# Mutating a minibinder against a STAS domain-containing protein

Our target was a STAS domain-containing protein from Actinoplanes.

Target sequence: MDQEHFTISSQPCRLNPDGIRECLILLTGEVDLAARDELRDTLLAVIDRERPDQLVVDLAEVTFLDSEAIGALLDGYLATLITRTVFQLTNANTMIRRVLQILDLQELLCPGS

Starting binder: SSDIIAKLRGARSPRDLLRFAREYFKDYFKSGGDPSSEEVKEFIKFVRELFRDLISDKFKELLKLQ

In silico complex, binder last:
């Protein structure tokens, strides 16, 4: 019934104390097929428009993540390889961490490569 | 390089795909490669399809364990 099971919010990019330009994207809710295209497009637009040194996707308010949403995150990751942007997922809860671990993607939770 | 492409085709996990993709771009840029080239676009498409297949297979396995 609810029209929005998720939100995707890009924050203004900022210069960290270490001189690194960092962009932050906040995800909330159930991030699945319904969110896939918007998530992919938001990631790619931020990477292309801002050309940051680091892109952080904050998962603190994410309650569900499926294979479609993970695919969109990986599309973003691949784009960061082209721009040489450090890609990081952060603040995943226990269930989301388990999903990433089972998919052998837990390294995305670590800062940088 | 054809060596990295062979590694990608044989990858059995998303982690390995990430590692081989990073190796490809490290070598590509070290050699002065153009990030906007058709080669890069085709490589990204290829890797994306491999990710999709591997993630879908692993996710189905995860659901079977439920």
């Amino acid at each position: 019934m609810d029209q929005e099971h998720f939100t995707i919010s890009s924050q203004p990019c900022r210069l960290n104390p270490d001189g690194i330009r960092e962009c932050l994207i906040l995800l909330t809710g159930e991030v699945d097929l319904a969110a896939r295209d918007e998530l992919r497009d938001t990631l790619l637009a931020v990477i292309d428009r801002e050309r940051p040194d680091q892109l952080v996707v904050d998962l603190a308010e994410v309650t569900f993540l499926d294979s479609e949403a993970i695919g969109a995150l990986l599309d973003g990751y691949l784009a960061t390889l082209i721009t040489r942007t450090v890609f990081q997922l952060t603040n995943a809860n226990t269930m989301i961490r388990r999903v990433l671990q089972i998919l052998d993607l837990q390294e995305l939770l670590c800062p940088g490569s | 390089s054809s060596d990295i492409i062979a590694k990608l085709r044989g990858a059995r996990s998303p982690r390995d795909l990430l590692r081989f993709a990073r190796e490809y771009f490290k070598d590509y840029f070290k050699s002065g490669g153009d990030p906007s080239s058709e080669e890069v676009k085709e490589f990204i498409k290829f890797v994306r399809e491999l990710f999709r297949d591997l993630i879908s297979d692993k996710f189905k396995e995860l659901l079977k364990l439920q």

None of these binders was made or tested; every structure and binding effect is a prediction.

## Step 1: R22V and F29L

We began with R22V and F29L. The binder's R22 hydrogen-bonded to the target's Y77, lay against L81 and formed a salt bridge with E107, while F29 touched target I82 and R84.

Set against the starting design, this variant was a far weaker predicted binder. No reliable bound arrangement emerged. Valine cannot make arginine's polar interactions, a plausible cause, but F29L may have contributed. We kept neither.

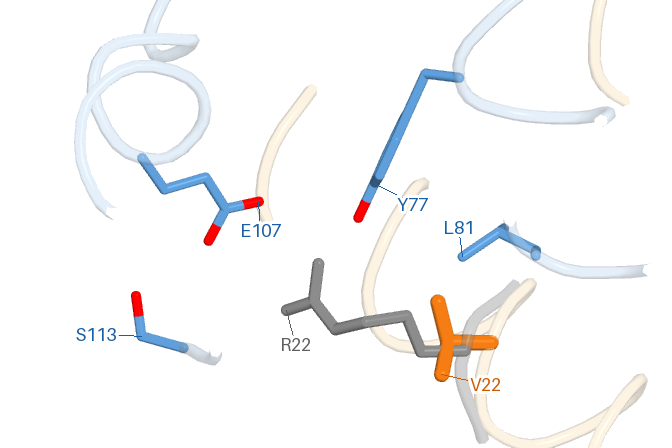
R22V near target Y77, L81 and E107, with the old side chain gray, the new one orange and target residues blue. Throughout, dashed lines are the polar contacts of just the one model drawn; some don't hold up in repeat predictions, and the text doesn't count them.

## Step 2: F29H and L63F

Next came F29H and L63F. The binder's F29 rested against target I82 and R84; L63 had no consistent partner.

In this model, the pair appeared to improve binding, and we kept both. H29 retained those neighbors and added hydrogen bonds to target R84 and the backbone of L81 and I82. F63 found no partner, and a few contacts faded elsewhere. A polar ring probably suits this helix end, though neither mutation was tried alone.

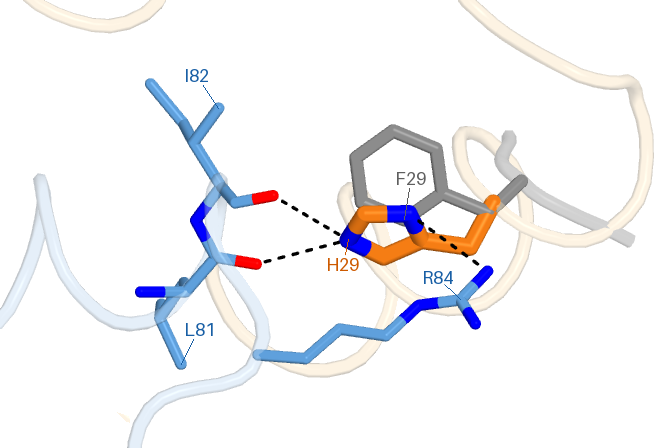
F29H beside target L81, I82 and R84.

## Step 3: L18M

L18M changed a binder leucine that touched target Y77, L105 and E107.

The short version: better predicted binding, so M18 stayed. It held those contacts and reached target L108, which the leucine had touched in the starting design but no longer did. Methionine's longer, flexible chain may fit this largely hydrophobic patch more comfortably.

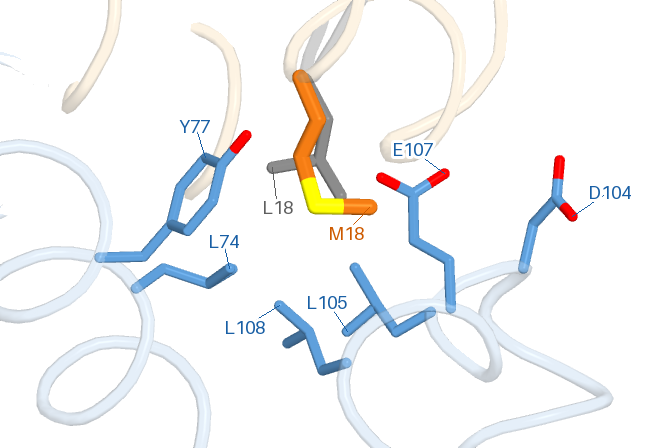
L18M among target Y77, L105, E107 and L108.

## Step 4: S56R

With S56R, we turned to a binder serine without steady target contact.

This variant was expected to bind about as tightly as the best design so far. R56 only grazed target S67, apparently offering little, while binder S13 lost a hydrogen bond to target D104. We kept the serine.

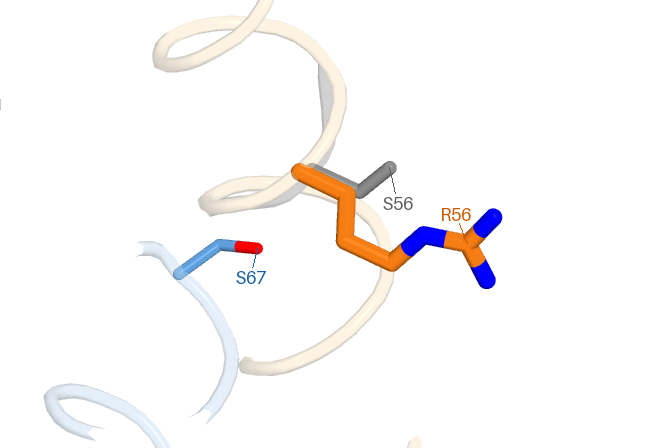
S56R near target S67.

## Step 5: S36E

S36E put a negative charge in a binder loop, where the serine had no regular target partner.

The variant was predicted to be an equivalent binder, and we left it behind. The glutamate found no partner either, presumably sitting too far away to matter.

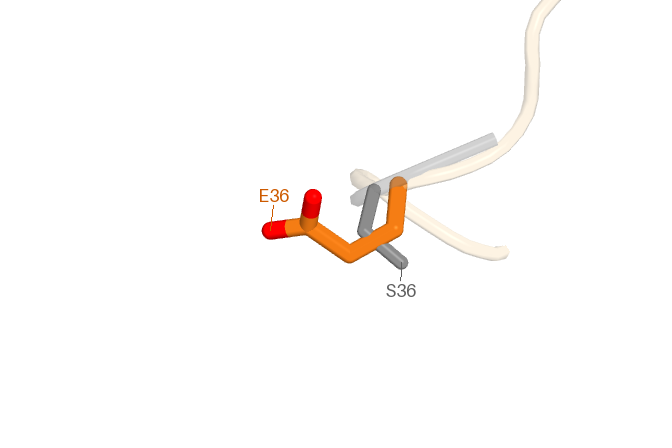
S36E, with no target residue close enough to draw.

## Step 6: A21K

Now consider A21K. The binder's small alanine just brushed target L78 and L81.

In the model, this left the binder far worse at binding, and we dropped it. Yet the lysine touched target Y77 and L81, hydrogen-bonded to Y77 and formed a salt bridge with E107. Meanwhile, binder P14 lost target L105, and M18 lost L108. A long, charged chain here probably disturbed the neighboring hydrophobic fit.

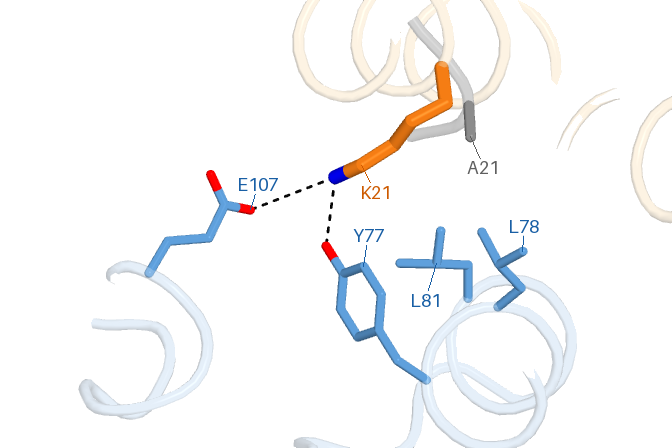
A21K beside target Y77, L78, L81 and E107.

## Step 7: S13N

S13N replaced a binder loop serine that touched and hydrogen-bonded to target D104.

In brief, predicted binding was about the same, and S13 stayed. Asparagine kept the contact without the hydrogen bond, while binder R15 and K58 gained salt bridges to D104. Those may have compensated, or the bond may have mattered little.

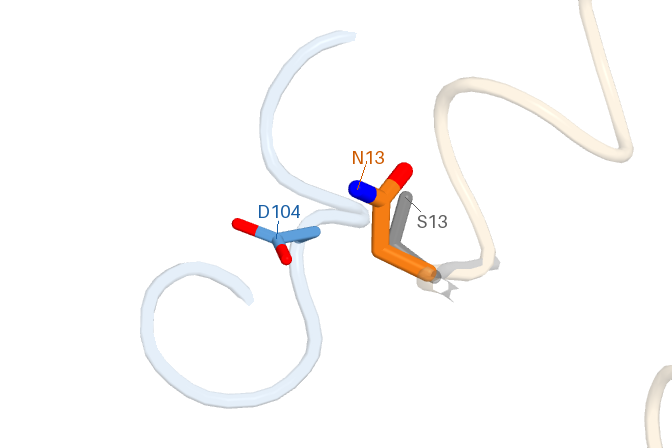
S13N next to target D104.

## Step 8: H29Y and R48Q

Here we had H29Y and R48Q. The binder's H29 hydrogen-bonded to target R84 and the backbone of L81 and I82; R48 formed a salt bridge with target D75.

Together, these roughly matched the best design so far in computed binding. Y29 retained the I82 backbone bond and still touched R84, while Q48 hydrogen-bonded to D75. Both positions seemed to accept other polar partners, although opposing effects could have canceled. Neither mutation went forward.

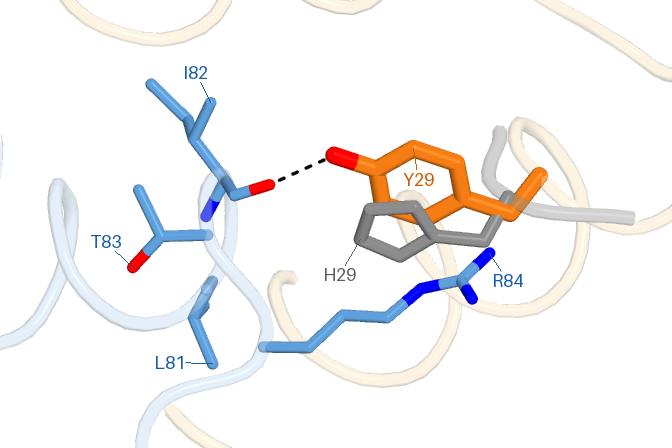
H29Y beside target L81, I82 and R84.

## Step 9: L62W

L62W enlarged a binder residue that only skimmed target I102.

Compared with the best design so far, this was an equivalent binder by prediction. Tryptophan made fuller contact with I102, but extra bulk at this apparent edge seemed to buy nothing. We retained leucine.

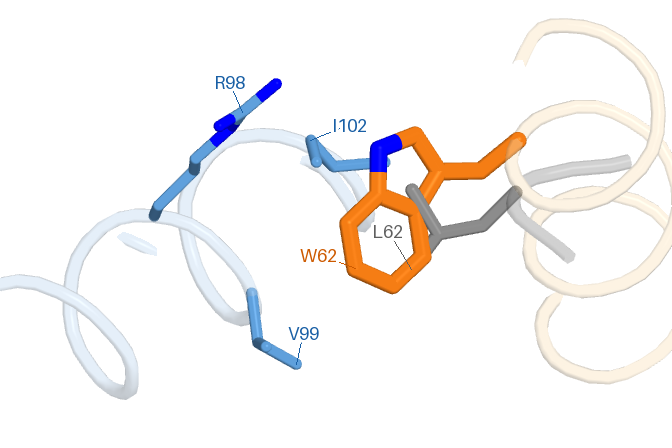
L62W near target V99 and I102.

## Step 10: S13A and R48T

Then came S13A and R48T, at the binder's hydrogen bond to target D104 and its salt bridge to target D75.

The modelled binder appeared worse at binding, so we kept neither. A13 scarcely reached D104, and T48 scarcely reached D75 and L78. Asparagine and glutamine had maintained contact at these positions, so the shorter replacements perhaps lacked reach. We could not apportion the loss.

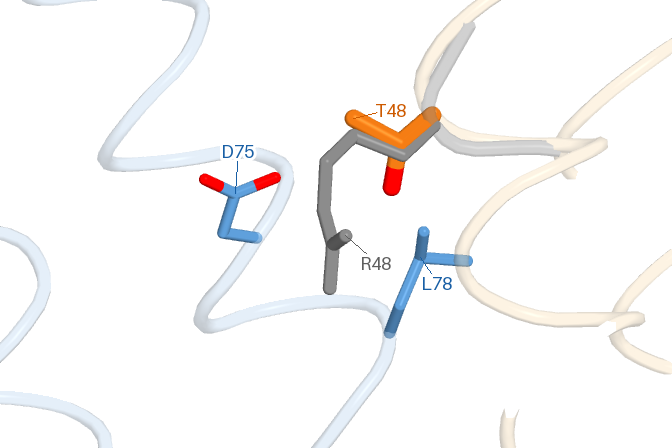
R48T near target D75 and L78.

## Step 11: I55N

I55N made a hydrophobic binder position polar. The isoleucine nestled against target S67, I70, L74 and L103.

The verdict was worse predicted binding, and I55 stayed. The binder shifted on the target, and asparagine held only L103, hydrogen-bonding to its backbone. Binder P14 also lost target L103 and L105. A polar amide was probably a poor match for this greasy surface.

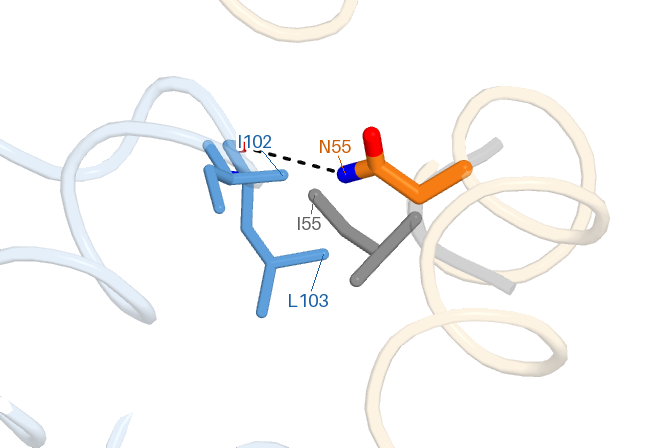
I55N near target I102 and L103, with the old binder laid onto the new pose.

## Step 12: M18Y

M18Y brought an aromatic ring to where the binder's methionine met target Y77, L105, E107 and L108.

This variant was predicted to bind far less tightly than the best design so far, and we discarded it. Tyrosine gained a hydrogen bond to E107 but lost L108, and binder S13 lost its bond to target D104. A polar-tipped ring may sit awkwardly here, though the contacts hardly explained so large a drop.

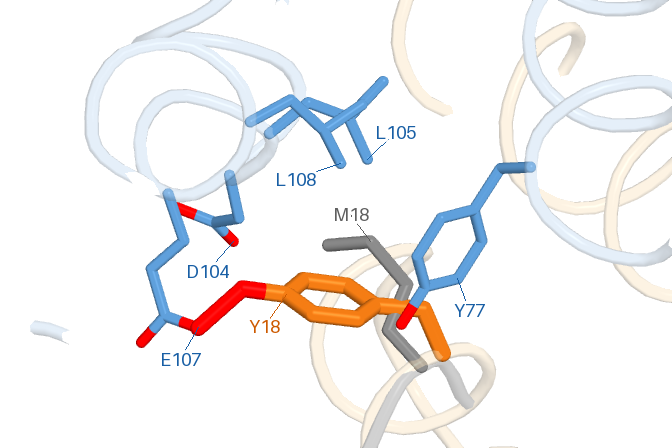
M18Y among target Y77, L105, E107 and L108.

## Step 13: P14L

P14L replaced the proline at the start of the binder's second helix, which leaned on target L103 and L105.

Against the best design so far, this was a stronger predicted binder, and we carried it forward. Leucine touched the same residues, even as some nearby contacts with target D104 disappeared. Its larger hydrophobic side chain may have filled the space better, though the contacts alone did not show why.

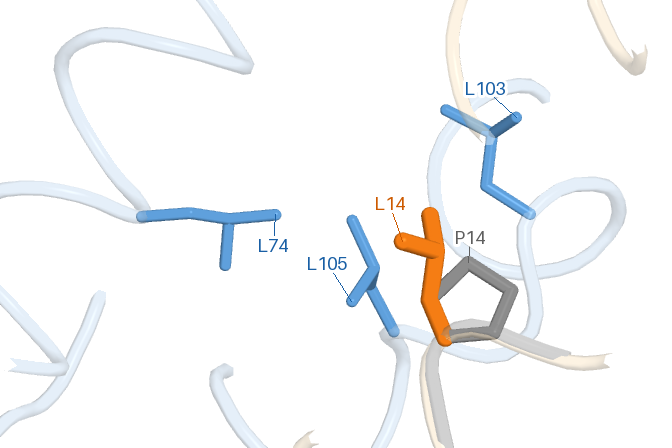
P14L beside target L74, L103 and L105.

## Step 14: A21Q

A21Q returned us to the binder alanine lightly touching target L78 and L81.

In this model, binding appeared far worse, so alanine remained. Glutamine merely grazed target Y77, L78 and L81, while binder F51 lost L78 and F25 picked it up. Both long, polar replacements had now fared badly, suggesting little room here.

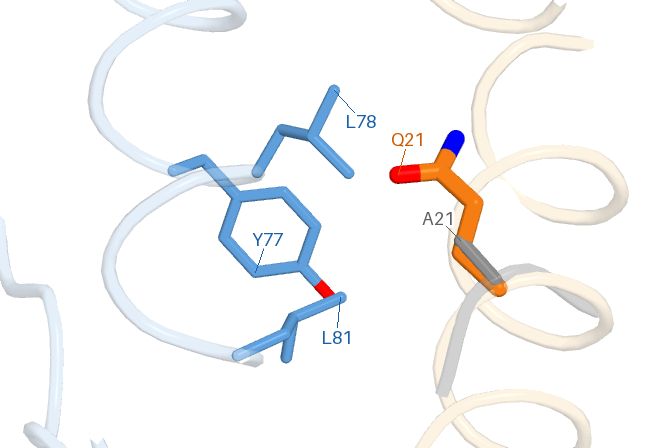
A21Q near target Y77, L78 and L81.

## Step 15: R52H

With R52H, we changed a binder arginine that formed a salt bridge with target D75 but lay near the positively charged target R36 and R40.

The short answer was little change in predicted binding, and R52 stayed. Histidine hydrogen-bonded to D75 and touched target G71. Relief from repulsion may have balanced the lost salt bridge.

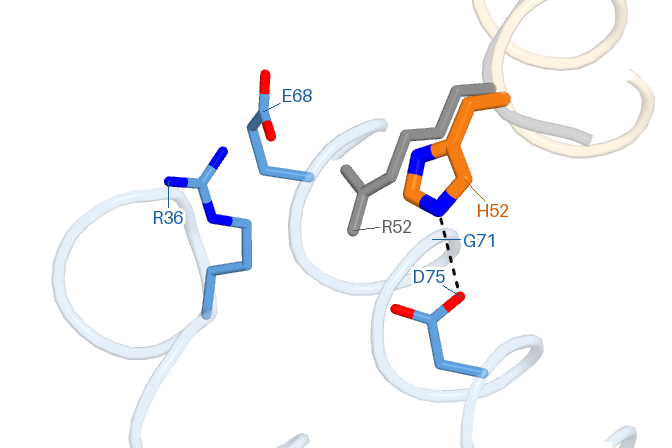
R52H near target R36, G71 and D75.

## Step 16: L14H and K58E

Next were L14H and K58E. The binder's L14 contacted target L103 and L105, and K58 lay along L103.

With this pair, the variant was predicted to bind less tightly than the best design so far; neither mutation was kept. H14 touched L105 and hydrogen-bonded to the L103 backbone, while E58 still touched L103. Lost hydrophobic contact, or a negative charge near target D104, could have been responsible.

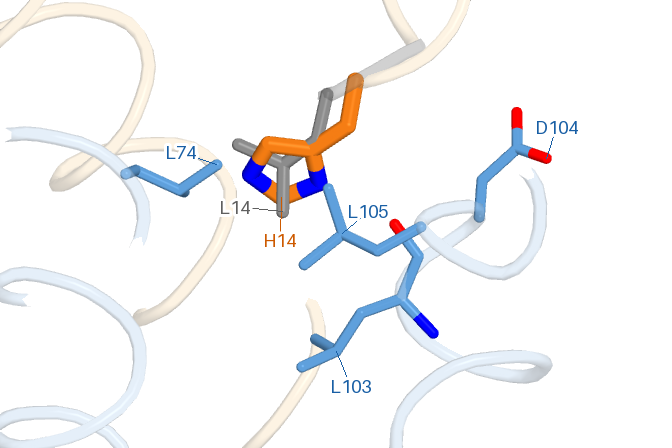
L14H beside target L103, D104 and L105.

## Step 17: M18F and I44T

M18F came with I44T. The binder's M18 met target Y77, L105, E107 and L108, and I44 touched target I82.

The variant was computed to be an equivalent binder, so we adopted neither mutation. F18 kept Y77 but traded its other partners for target L74 and L78; T44 touched L78 and I82. Position 18 could apparently house a ring, hinting that tyrosine's hydroxyl had been the trouble, although I44T clouded the comparison.

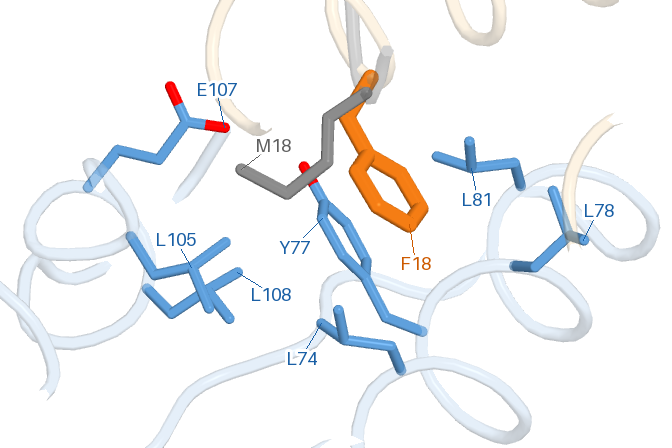
M18F among target L74, Y77, L78 and L108.

## What this target wants

The best design overall came from step 13 and carried P14L, L18M, F29H and L63F. It was predicted to bind far better than the start, with a confidently modelled interface.

Final binder: SSDIIAKLRGARSLRDLMRFAREYFKDYHKSGGDPSSEEVKEFIKFVRELFRDLISDKFKELFKLQ

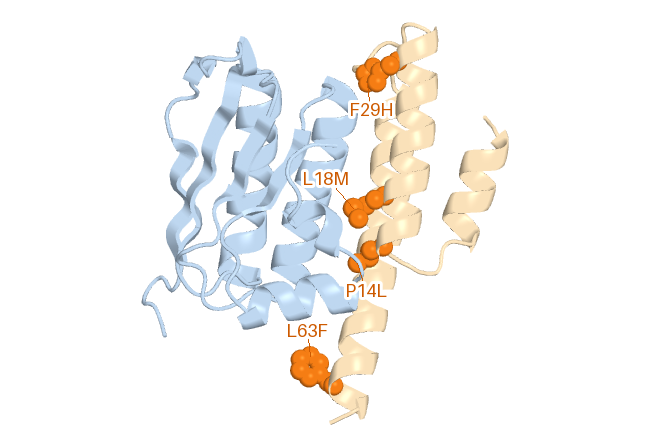
The final complex, with the target pale blue, the binder pale orange and side chains that differ from the start as orange spheres.

The predictions favored a hydrophobic center: binder L14 against target L103 and L105, M18 reaching L108, and I55 against I70 and L74. Binder F25, V47 and F51, never varied, covered target L74, L78, L81 and I82.

Around that center, they favored polar side chains with enough reach: binder R22 toward target Y77 and E107, a hydrogen-bonding ring at 29 toward the backbone near I82, and partners for D75 at 48 and 52, where charge seemed optional. They also favored keeping alanine at binder position 21.

They argued against long polar residues at 21, tyrosine at 18 and asparagine at 55. Each of those substitutions brought new contacts or hydrogen bonds, yet predicted binding fell, probably because the surrounding fit mattered more.